# Minibinder design against a Bacillus Fe/B12 periplasmic-binding domain protein

The starting design is an 88-residue helical minibinder, set against an Fe/B12 periplasmic-binding domain-containing protein from Bacillus. All structures and binding effects here are model predictions, not experimental findings.

Target: MKSFKENTEMLAKIFGKEDAAKKEIAAVEKDVKALNEKATKSDKKGLVILVNDGQVSAYGPQSRFGIIHDVFGVTPVDPEIKADTHGNKFSFEYILEKNPDYLFVIDRGVVAGGKSSAKQVVENELVSKTNAVKNNNVVYLDANYWYLSAGGLESVSAMVKEVSKGLK

Starting design: SSSSSSNLSREERERLAIEFFDKQARKYEEKGAPRELYYQYFSFNFGTAIKYDPEIARKALDNVMRKYDDEIGSIARSAFEEAERRNQ

Predicted complex (target, then binder):
């Protein structure tokens, strides 16, 4: 969030769009604050996974997808996931052991020209036993925003809306 | 009175935009960070620049493609094209 804001402000100065950028930043920050207040009031914990060809990677705070925890305020089910393990395969047993209340799913296959496999992962015998799946708290995140991040602050606004909608 | 940034000529805005994206490309060249991370940075920032002035944004892209190797250039081009599609 800080980096996105700073880059937008710098570009706005270059293009003489400071007033427009200020309004857009304020609107995003307002929505982020509302989401953060909603998420931090909850006792529910979330896990972010990237799905690629039926395989799963998990992401924690201060990772590529850590904005969900670091800025949006969703409590991580595993705050100890290290950034240097973000590309490593995680087992379905790990997901069940941590038993998240929310499962945030990014399907790389959809945007990388491969086949979608998120349903396969969610319907797995172990993953389906988590609180997230049993309570219908699986949040499918648009990989175009989360994996590619095209669109500037509009992508951040869409990410906020997706997570907010997923938090019941 | 207006701010100094709102008084910039179009030529000055082009130069600064080119420098902004050149700095980003230089960081990639120096660090060799993962392709998807630099794709994300290019995509976010080109999306912002295209919204403000697509002609100047393209000149900044052209500079990166001309000055840097094919790997960096292709990442920047792909990110720009994706951002361009989203601004249709």

The binder's first two helices make most of the contacts. Its Phe20, Phe21, Thr48 and Tyr52 gather around target Leu11, in a largely hydrophobic helical patch that includes Met10, Ile14 and Phe15. Binder Phe44 lies between target Phe4, Gly152 and Leu153, while binder Gln40, Ser43 and Arg86 meet the target loop at Ser149 and Ala150. Salt bridges join binder Glu36 to target Arg64, and binder Lys51 to target Glu24 and Glu154.

Each candidate carries several swaps in the binder and is compared with the reference, the best design so far, which is initially the starting design.

## A17G, F20L, A83Q

In the binder's first helix, Phe20 packs against target Asn7, Met10, Leu11 and Ile14, and Ala17 grazes Ile14 and Phe15. Ala83, in the fourth helix, brushes target Ala150.

Predicted affinity is much lower. Leu20 reaches only target Met10 and Leu11, Gly17 and Gln83 make marginal contact, and binder Phe21 loses target Leu11. A smaller side chain probably covers the patch less well, and glycine may loosen the helix.

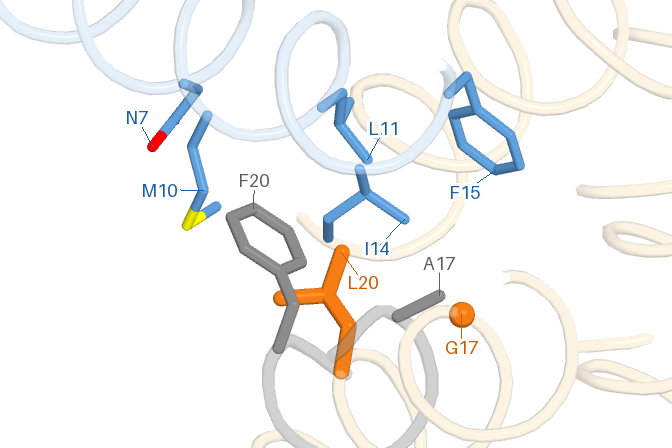
F20L and A17G near target Met10, Leu11 and Ile14, with old side chains gray, new ones orange and target residues blue. Only one of the repeated predictions is pictured each time, with dashes for its possible hydrogen bonds; the discussion ignores those that don't recur across predictions.

## L16M, F20I, E82L

Binder Leu16 rests on target Ile14, next to Phe20's contacts. Glu82, in the fourth helix, just reaches target Asn144 and Ala150.

The candidate underperforms in silico. Met16 keeps its partner and Leu82 finds target Leu148, but Ile20 gives up target Asn7 and Leu11. A short, branched side chain seems unable to span what the ring does.

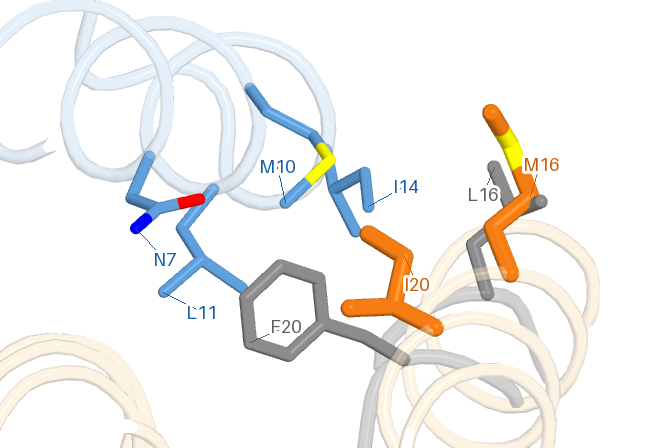
F20I and L16M beside target Asn7, Met10, Leu11 and Ile14.

## F44M, D53S, R86N

Binder Phe44, in the second helix, packs against target Phe4, Gly152 and Leu153. Loop residue Asp53 lies on target Phe15, and Arg86 on target Ala150.

Together these swaps give much lower predicted affinity. Met44 retains target Phe4 and makes a backbone hydrogen bond with Gly152, but loses Leu153. Ser53 keeps its contact, whereas Asn86 only skims the target. Thinner packing at both 44 and 86 may be responsible.

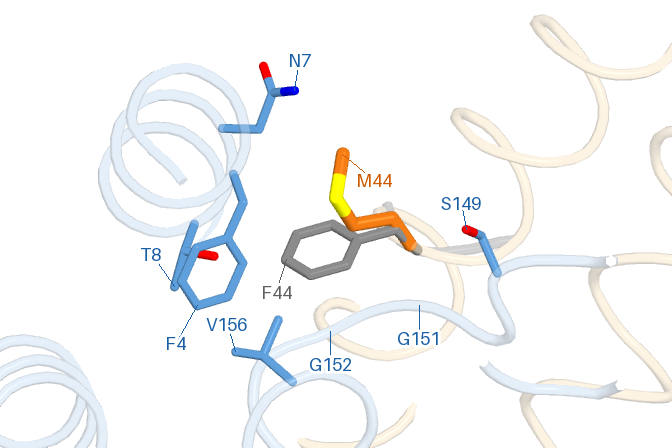
F44M with target Phe4, Ser149 and Gly152.

## L8Y, E36D, F44I

Leu8, in the binder's opening loop, grazes target Lys13 and Ile14. Glu36 forms the salt bridge with target Arg64, and Phe44 sits against target Phe4, Gly152 and Leu153.

Predicted affinity is lower. Tyr8 packs more fully, but Asp36 touches target Arg64 without a salt bridge and Ile44 makes only glancing contact. The missing ring is a plausible cause, though other contacts weaken too.

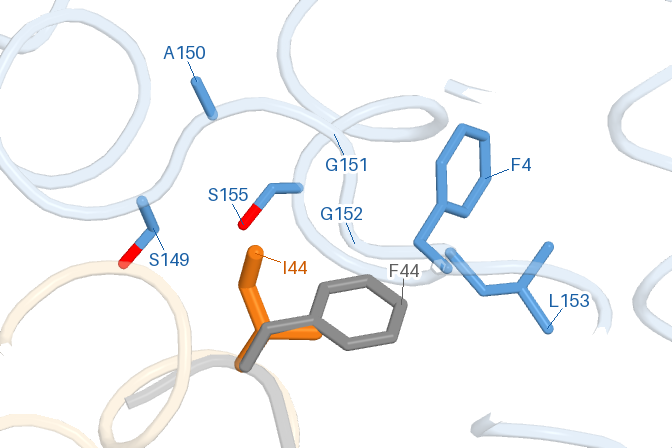
F44I among target Phe4, Ser149, Gly152 and Leu153.

## S2N, S43A, R86F

Ser2, near the binder's N terminus, has no steady partner. Ser43 and Arg86 both lean on target Ala150.

Predicted affinity is about unchanged, so the reference stays. Asn2 remains free, Ala43 keeps its contact, and Phe86 spreads over target Tyr145, Ala150, Gly151 and Glu154. That extra packing may be offset elsewhere, as binder Phe20 loses target Ile14 and binder Tyr39 loses target Leu148.

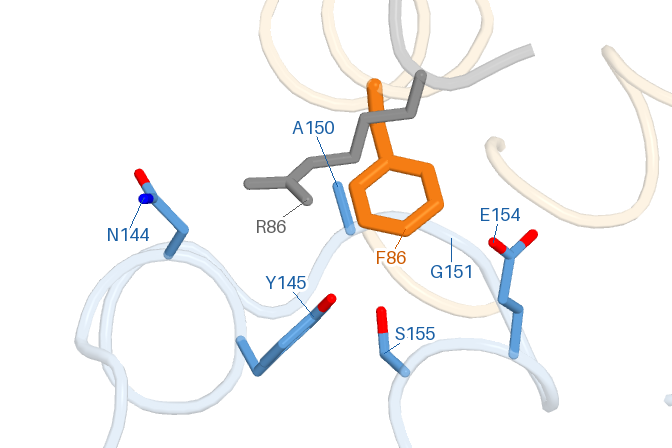
R86F near target Tyr145, Ala150, Gly151 and Glu154.

## R13F, L16I, F20Y

All three swaps fall in the binder's first helix. Arg13 hydrogen-bonds to the backbone of target Ile14 and Phe15, while Leu16 and Phe20 cover the adjoining hydrophobic patch.

This candidate underperforms by a wide margin in silico. The model cannot place it with confidence, so its contacts cannot be read. Phenylalanine lacks arginine's hydrogen-bond donors, which may matter, but no swap can be singled out.

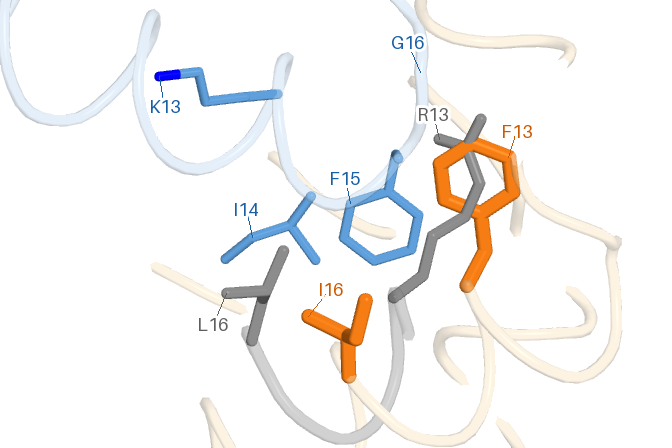
R13F and L16I by target Lys13, Ile14, Phe15 and Gly16.

## E36D, L37E, R86W

Binder Glu36 pairs with target Arg64, its neighbor Leu37 has no lasting contact, and Arg86 touches target Ala150.

Predicted affinity is higher, and all three swaps enter the reference. Asp36 makes a salt bridge with target Arg108 and hydrogen bonds to Tyr147 and Arg64, the latter involving backbone. Glu37 hardly touches the target. Trp86 covers the same surface as Phe86 did and adds a hydrogen bond to target Glu154, which suits an indole's mix of flat face and donor. Binder Gln40 gains bonds to target Arg64 and the Trp146 backbone. Asp36 lacked this network in its earlier candidate, so its role probably depends on context.

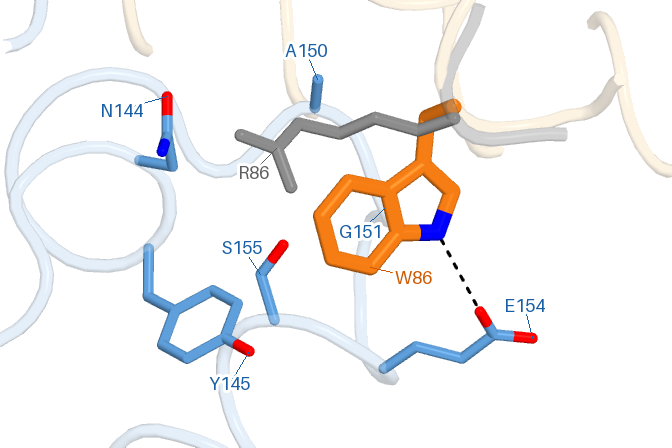
R86W with target Tyr145, Ala150, Gly151 and Glu154.

## E37Q, G47N, Y52Q

Along the binder's second helix, Glu37 brushes target Arg64 and Gly47 brushes target Ala150. Tyr52 packs against target Leu11, Ala12, Phe15 and Lys17.

The result is much lower predicted affinity. Gln37 has no steady partner, and Gln52 loses target Leu11 and Ala12. Asn47 adds packing and a bond to the target's Ala150 backbone, but this apparently cannot make up for the lost aromatic cover, and may itself crowd the loop.

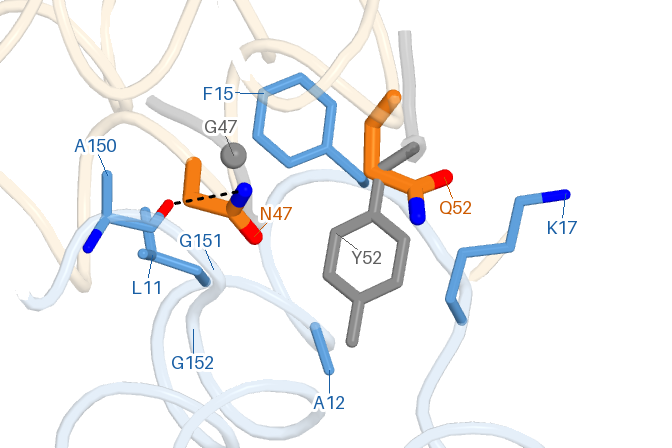
Y52Q and G47N with target Leu11, Phe15, Lys17 and Ala150.

## R13K, F20I, A83K

Binder Arg13 bonds to the target backbone at Ile14 and Phe15, Phe20 spans the hydrophobic patch, and Ala83 lightly meets target Ala150.

In silico, the candidate underperforms badly. Lys83 gains a hydrogen bond to target Ser149, but Lys13 loses both backbone bonds and Ile20 again misses target Asn7 and Leu11. Positive charge alone seems a poor substitute for arginine's reach and multiple donors.

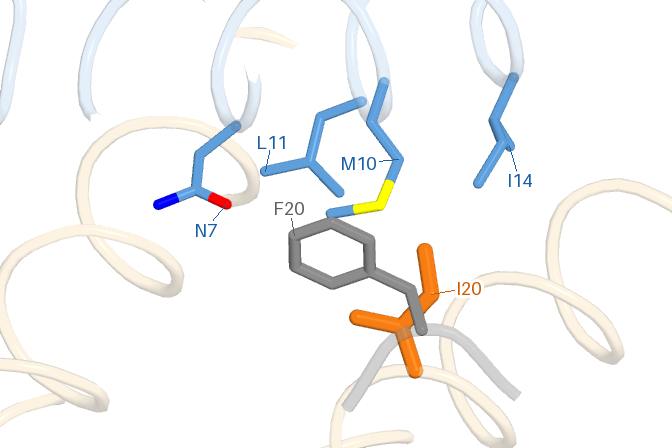
F20I against target Asn7, Met10, Leu11 and Ile14.

## D36E, Q40E, W86R

Binder Asp36 engages target Arg64, Arg108 and Tyr147. Gln40 bonds to target Arg64, Trp146 and Ser149, and Trp86 lies across the surface from target Tyr145 to Glu154.

Predicted affinity is lower. Glu36 only grazes target Arg64, Glu40 has no steady contact, and Arg86 shifts toward target Asn144, leaving Glu154. Glutamate cannot donate hydrogen bonds as glutamine does, which may help unravel the polar network.

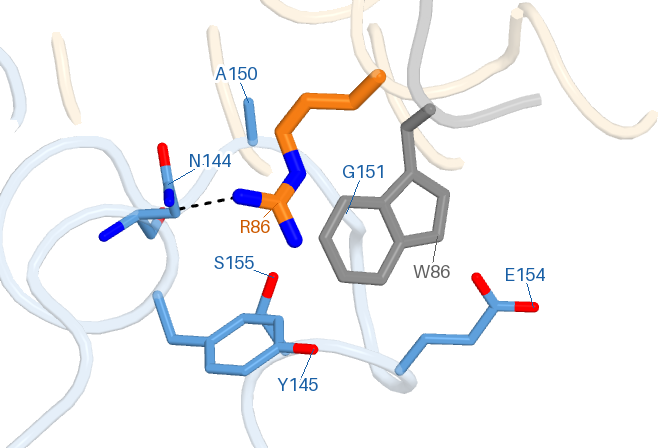
W86R near target Asn144, Tyr145, Ala150 and Glu154.

## A17F, P34G, Q40M

Binder Ala17 now packs on target Phe15, and loop residue Pro34 skims target Thr85. Gln40 sits at the center of the polar network.

These swaps leave predicted affinity far lower. Phe17 adds target Leu11, but binder Phe21 loses that same partner. Gly34 loses contact, and Met40 makes none of glutamine's hydrogen bonds. A nonpolar side chain likely fits this polar spot poorly.

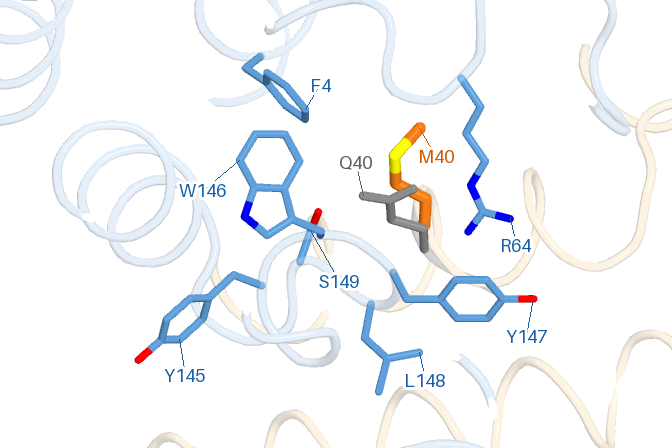
Q40M among target Arg64, Trp146, Tyr147 and Ser149.

## F20H, Y52P, E82Q

Binder Phe20 and Tyr52 both pack against target Leu11 and its neighbors. Glu82 rests on target Leu148 and Ala150.

The candidate strongly underperforms in silico. The binder shifts position, and none of the three new residues holds a steady contact. Histidine is more polar than phenylalanine and proline can distort a helix, so the hydrophobic face is probably compromised on two sides.

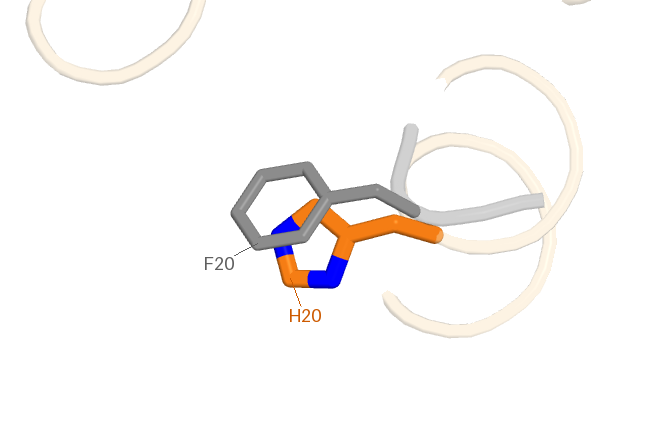
F20H, with the old binder overlaid on the new pose and no target residue near enough to draw.

## S2M, Y39L, N87R

Binder Tyr39, in the second helix, packs on target Leu148. Ser2 and Asn87, at opposite ends of the chain, have no steady partners.

This candidate outperforms the reference in silico and replaces it, with all three swaps carried forward. Met2 stays free, Leu39 keeps target Leu148, and binder Ser43 now touches that leucine too. Arg87 forms a salt bridge with target Glu154. The charge pair and closer packing around the leucine could each contribute.

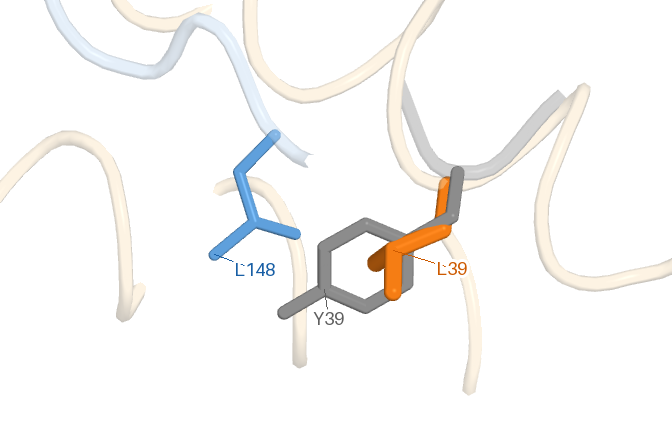
Y39L beside target Leu148.

## R13W, S43I, F44S

Binder Arg13 bonds to the backbone of target Phe15, and Ser43 packs on target Leu148 and Ala150. Phe44 contacts target Phe4, Ser149, Gly152 and Leu153.

Predicted affinity is much lower. Trp13 bonds to the target's Ile14 backbone instead, and Ile43 makes only faint contact. Ser44 bonds to the target's Gly152 backbone but loses all the ring's packing, probably leaving a hydrophobic gap.

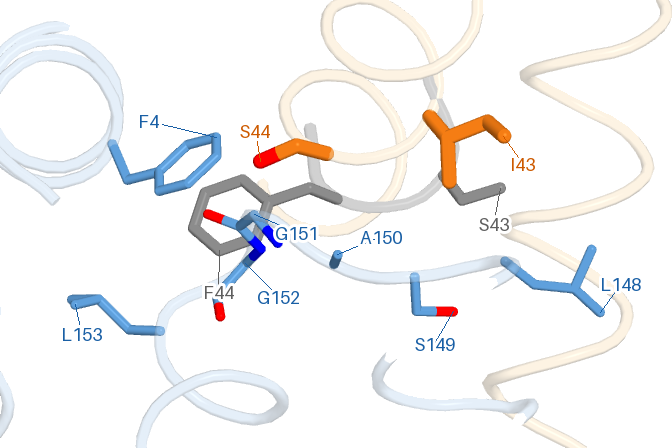
F44S and S43I with target Phe4, Leu148, Ala150 and Gly152.

## S3R, F44L, D53N

Binder Ser3 has no stable contact, Phe44 fills the space by target Phe4 and Leu153, and Asp53 lies on target Phe15.

The candidate underperforms in silico. Arg3 stays free and Asn53 keeps its partner, while Leu44 holds target Phe4 and Ser149 but misses Gly152 and Leu153. Hydrophobicity without the ring's shape appears insufficient.

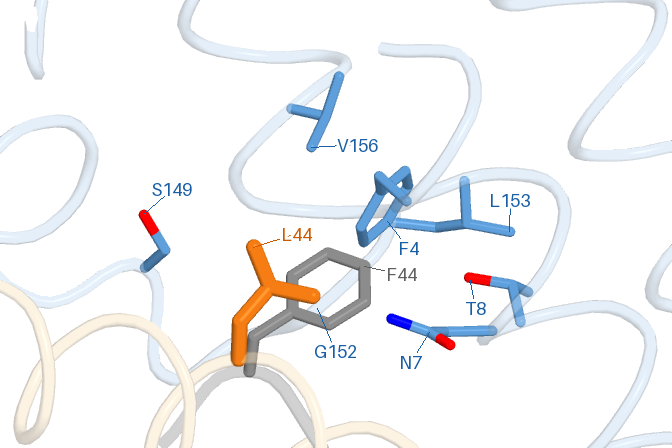
F44L among target Phe4, Ser149, Gly152 and Leu153.

## S3E, Y41L, R87F

Binder Ser3 is unengaged, Tyr41 brushes target Ser3, and Arg87 pairs with target Glu154.

The candidate roughly ties in silico and is not adopted. Glu3 finds no partner, Leu41 grazes target Asn7, and Phe87 packs on target Gly151 and Glu154. Either packing compensates for the salt bridge, or the bridge contributes little.

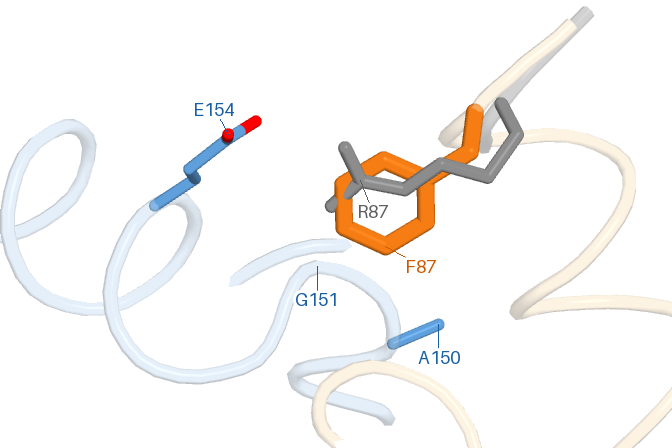
R87F near target Ala150, Gly151 and Glu154.

## D36Y, S43E, R87Y

Binder Asp36 links target Arg64, Arg108 and Tyr147. Ser43 meets target Leu148 and Ala150, and Arg87 bridges to target Glu154.

Predicted affinity comes out lower. Glu43 keeps its partners and Tyr87 hydrogen-bonds to target Gly151 and Glu154. Tyr36, however, only packs on target Arg64, and binder Gln40 loses two bonds. A bulky, uncharged ring likely disrupts the polar network.

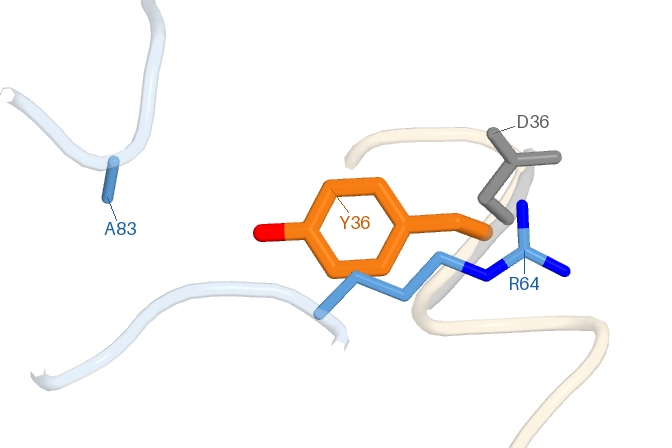
D36Y with target Arg64 and Ala83, the old binder overlaid on the new pose.

## L8V, L16A, F44L

Binder Leu8 grazes target Lys13 and Ile14, and Leu16 packs on the latter. Phe44 reaches from target Phe4 to Leu153.

With these swaps, predicted affinity is lower. Val8 loses contact, Ala16 still touches target Ile14, and Leu44 again misses target Gly152 and Leu153. The repeat with different companion swaps supports a preference for phenylalanine at 44.

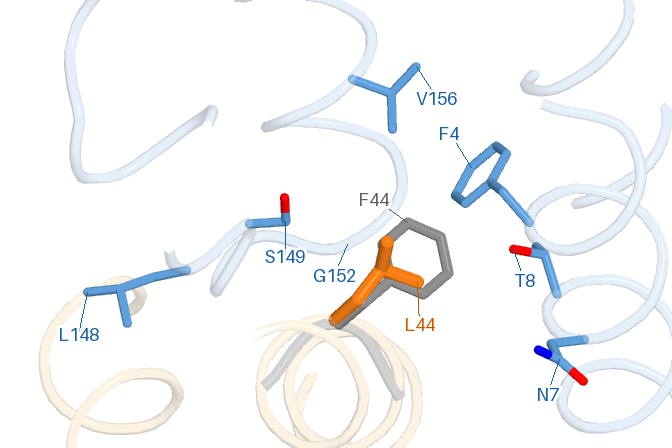
F44L with target Phe4, Leu148, Ser149 and Gly152.

## The resulting design

The best design combines E36D, L37E and R86W with S2M, Y39L and N87R. Its predicted affinity is much higher than the starting design's, and its interface is modelled with confidence.

Final design: SMSSSSNLSREERERLAIEFFDKQARKYEEKGAPRDEYLQYFSFNFGTAIKYDPEIARKALDNVMRKYDDEIGSIARSAFEEAERWRQ

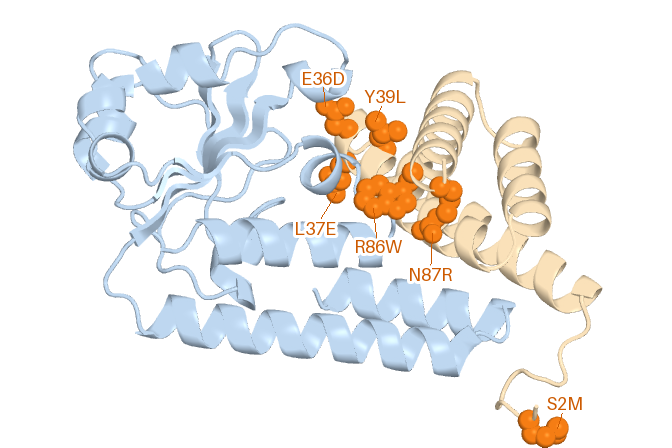
The whole final complex, with the target pale blue, the binder pale orange and side chains that differ from the start as orange spheres.

## What this target wants from a binder

The predictions favor aromatic cover of the target's hydrophobic surfaces: binder Phe20 and Tyr52 around target Leu11, and binder Phe44 between target Phe4 and Leu153. They also favor binder Arg13 against the target backbone at Phe15. Every candidate replacing one of these underperforms in silico, though always alongside other swaps.

Near target Arg64, Arg108 and Tyr147, the preferred pair is a short acid at binder position 36 and an amide at 40. At 86, the model favors tryptophan, which both packs and donates a hydrogen bond to target Glu154. Leucine suffices at 39, and arginine and phenylalanine fare similarly at 87. Binder positions 2 and 3 make no steady contact.

The predictions argue against smaller or more polar replacements for the three central aromatics, glycine or proline introduced into the contacting helices, and swaps that break the network at 36 and 40. A new contact at the edge generally does not rescue a candidate that gives up these interactions.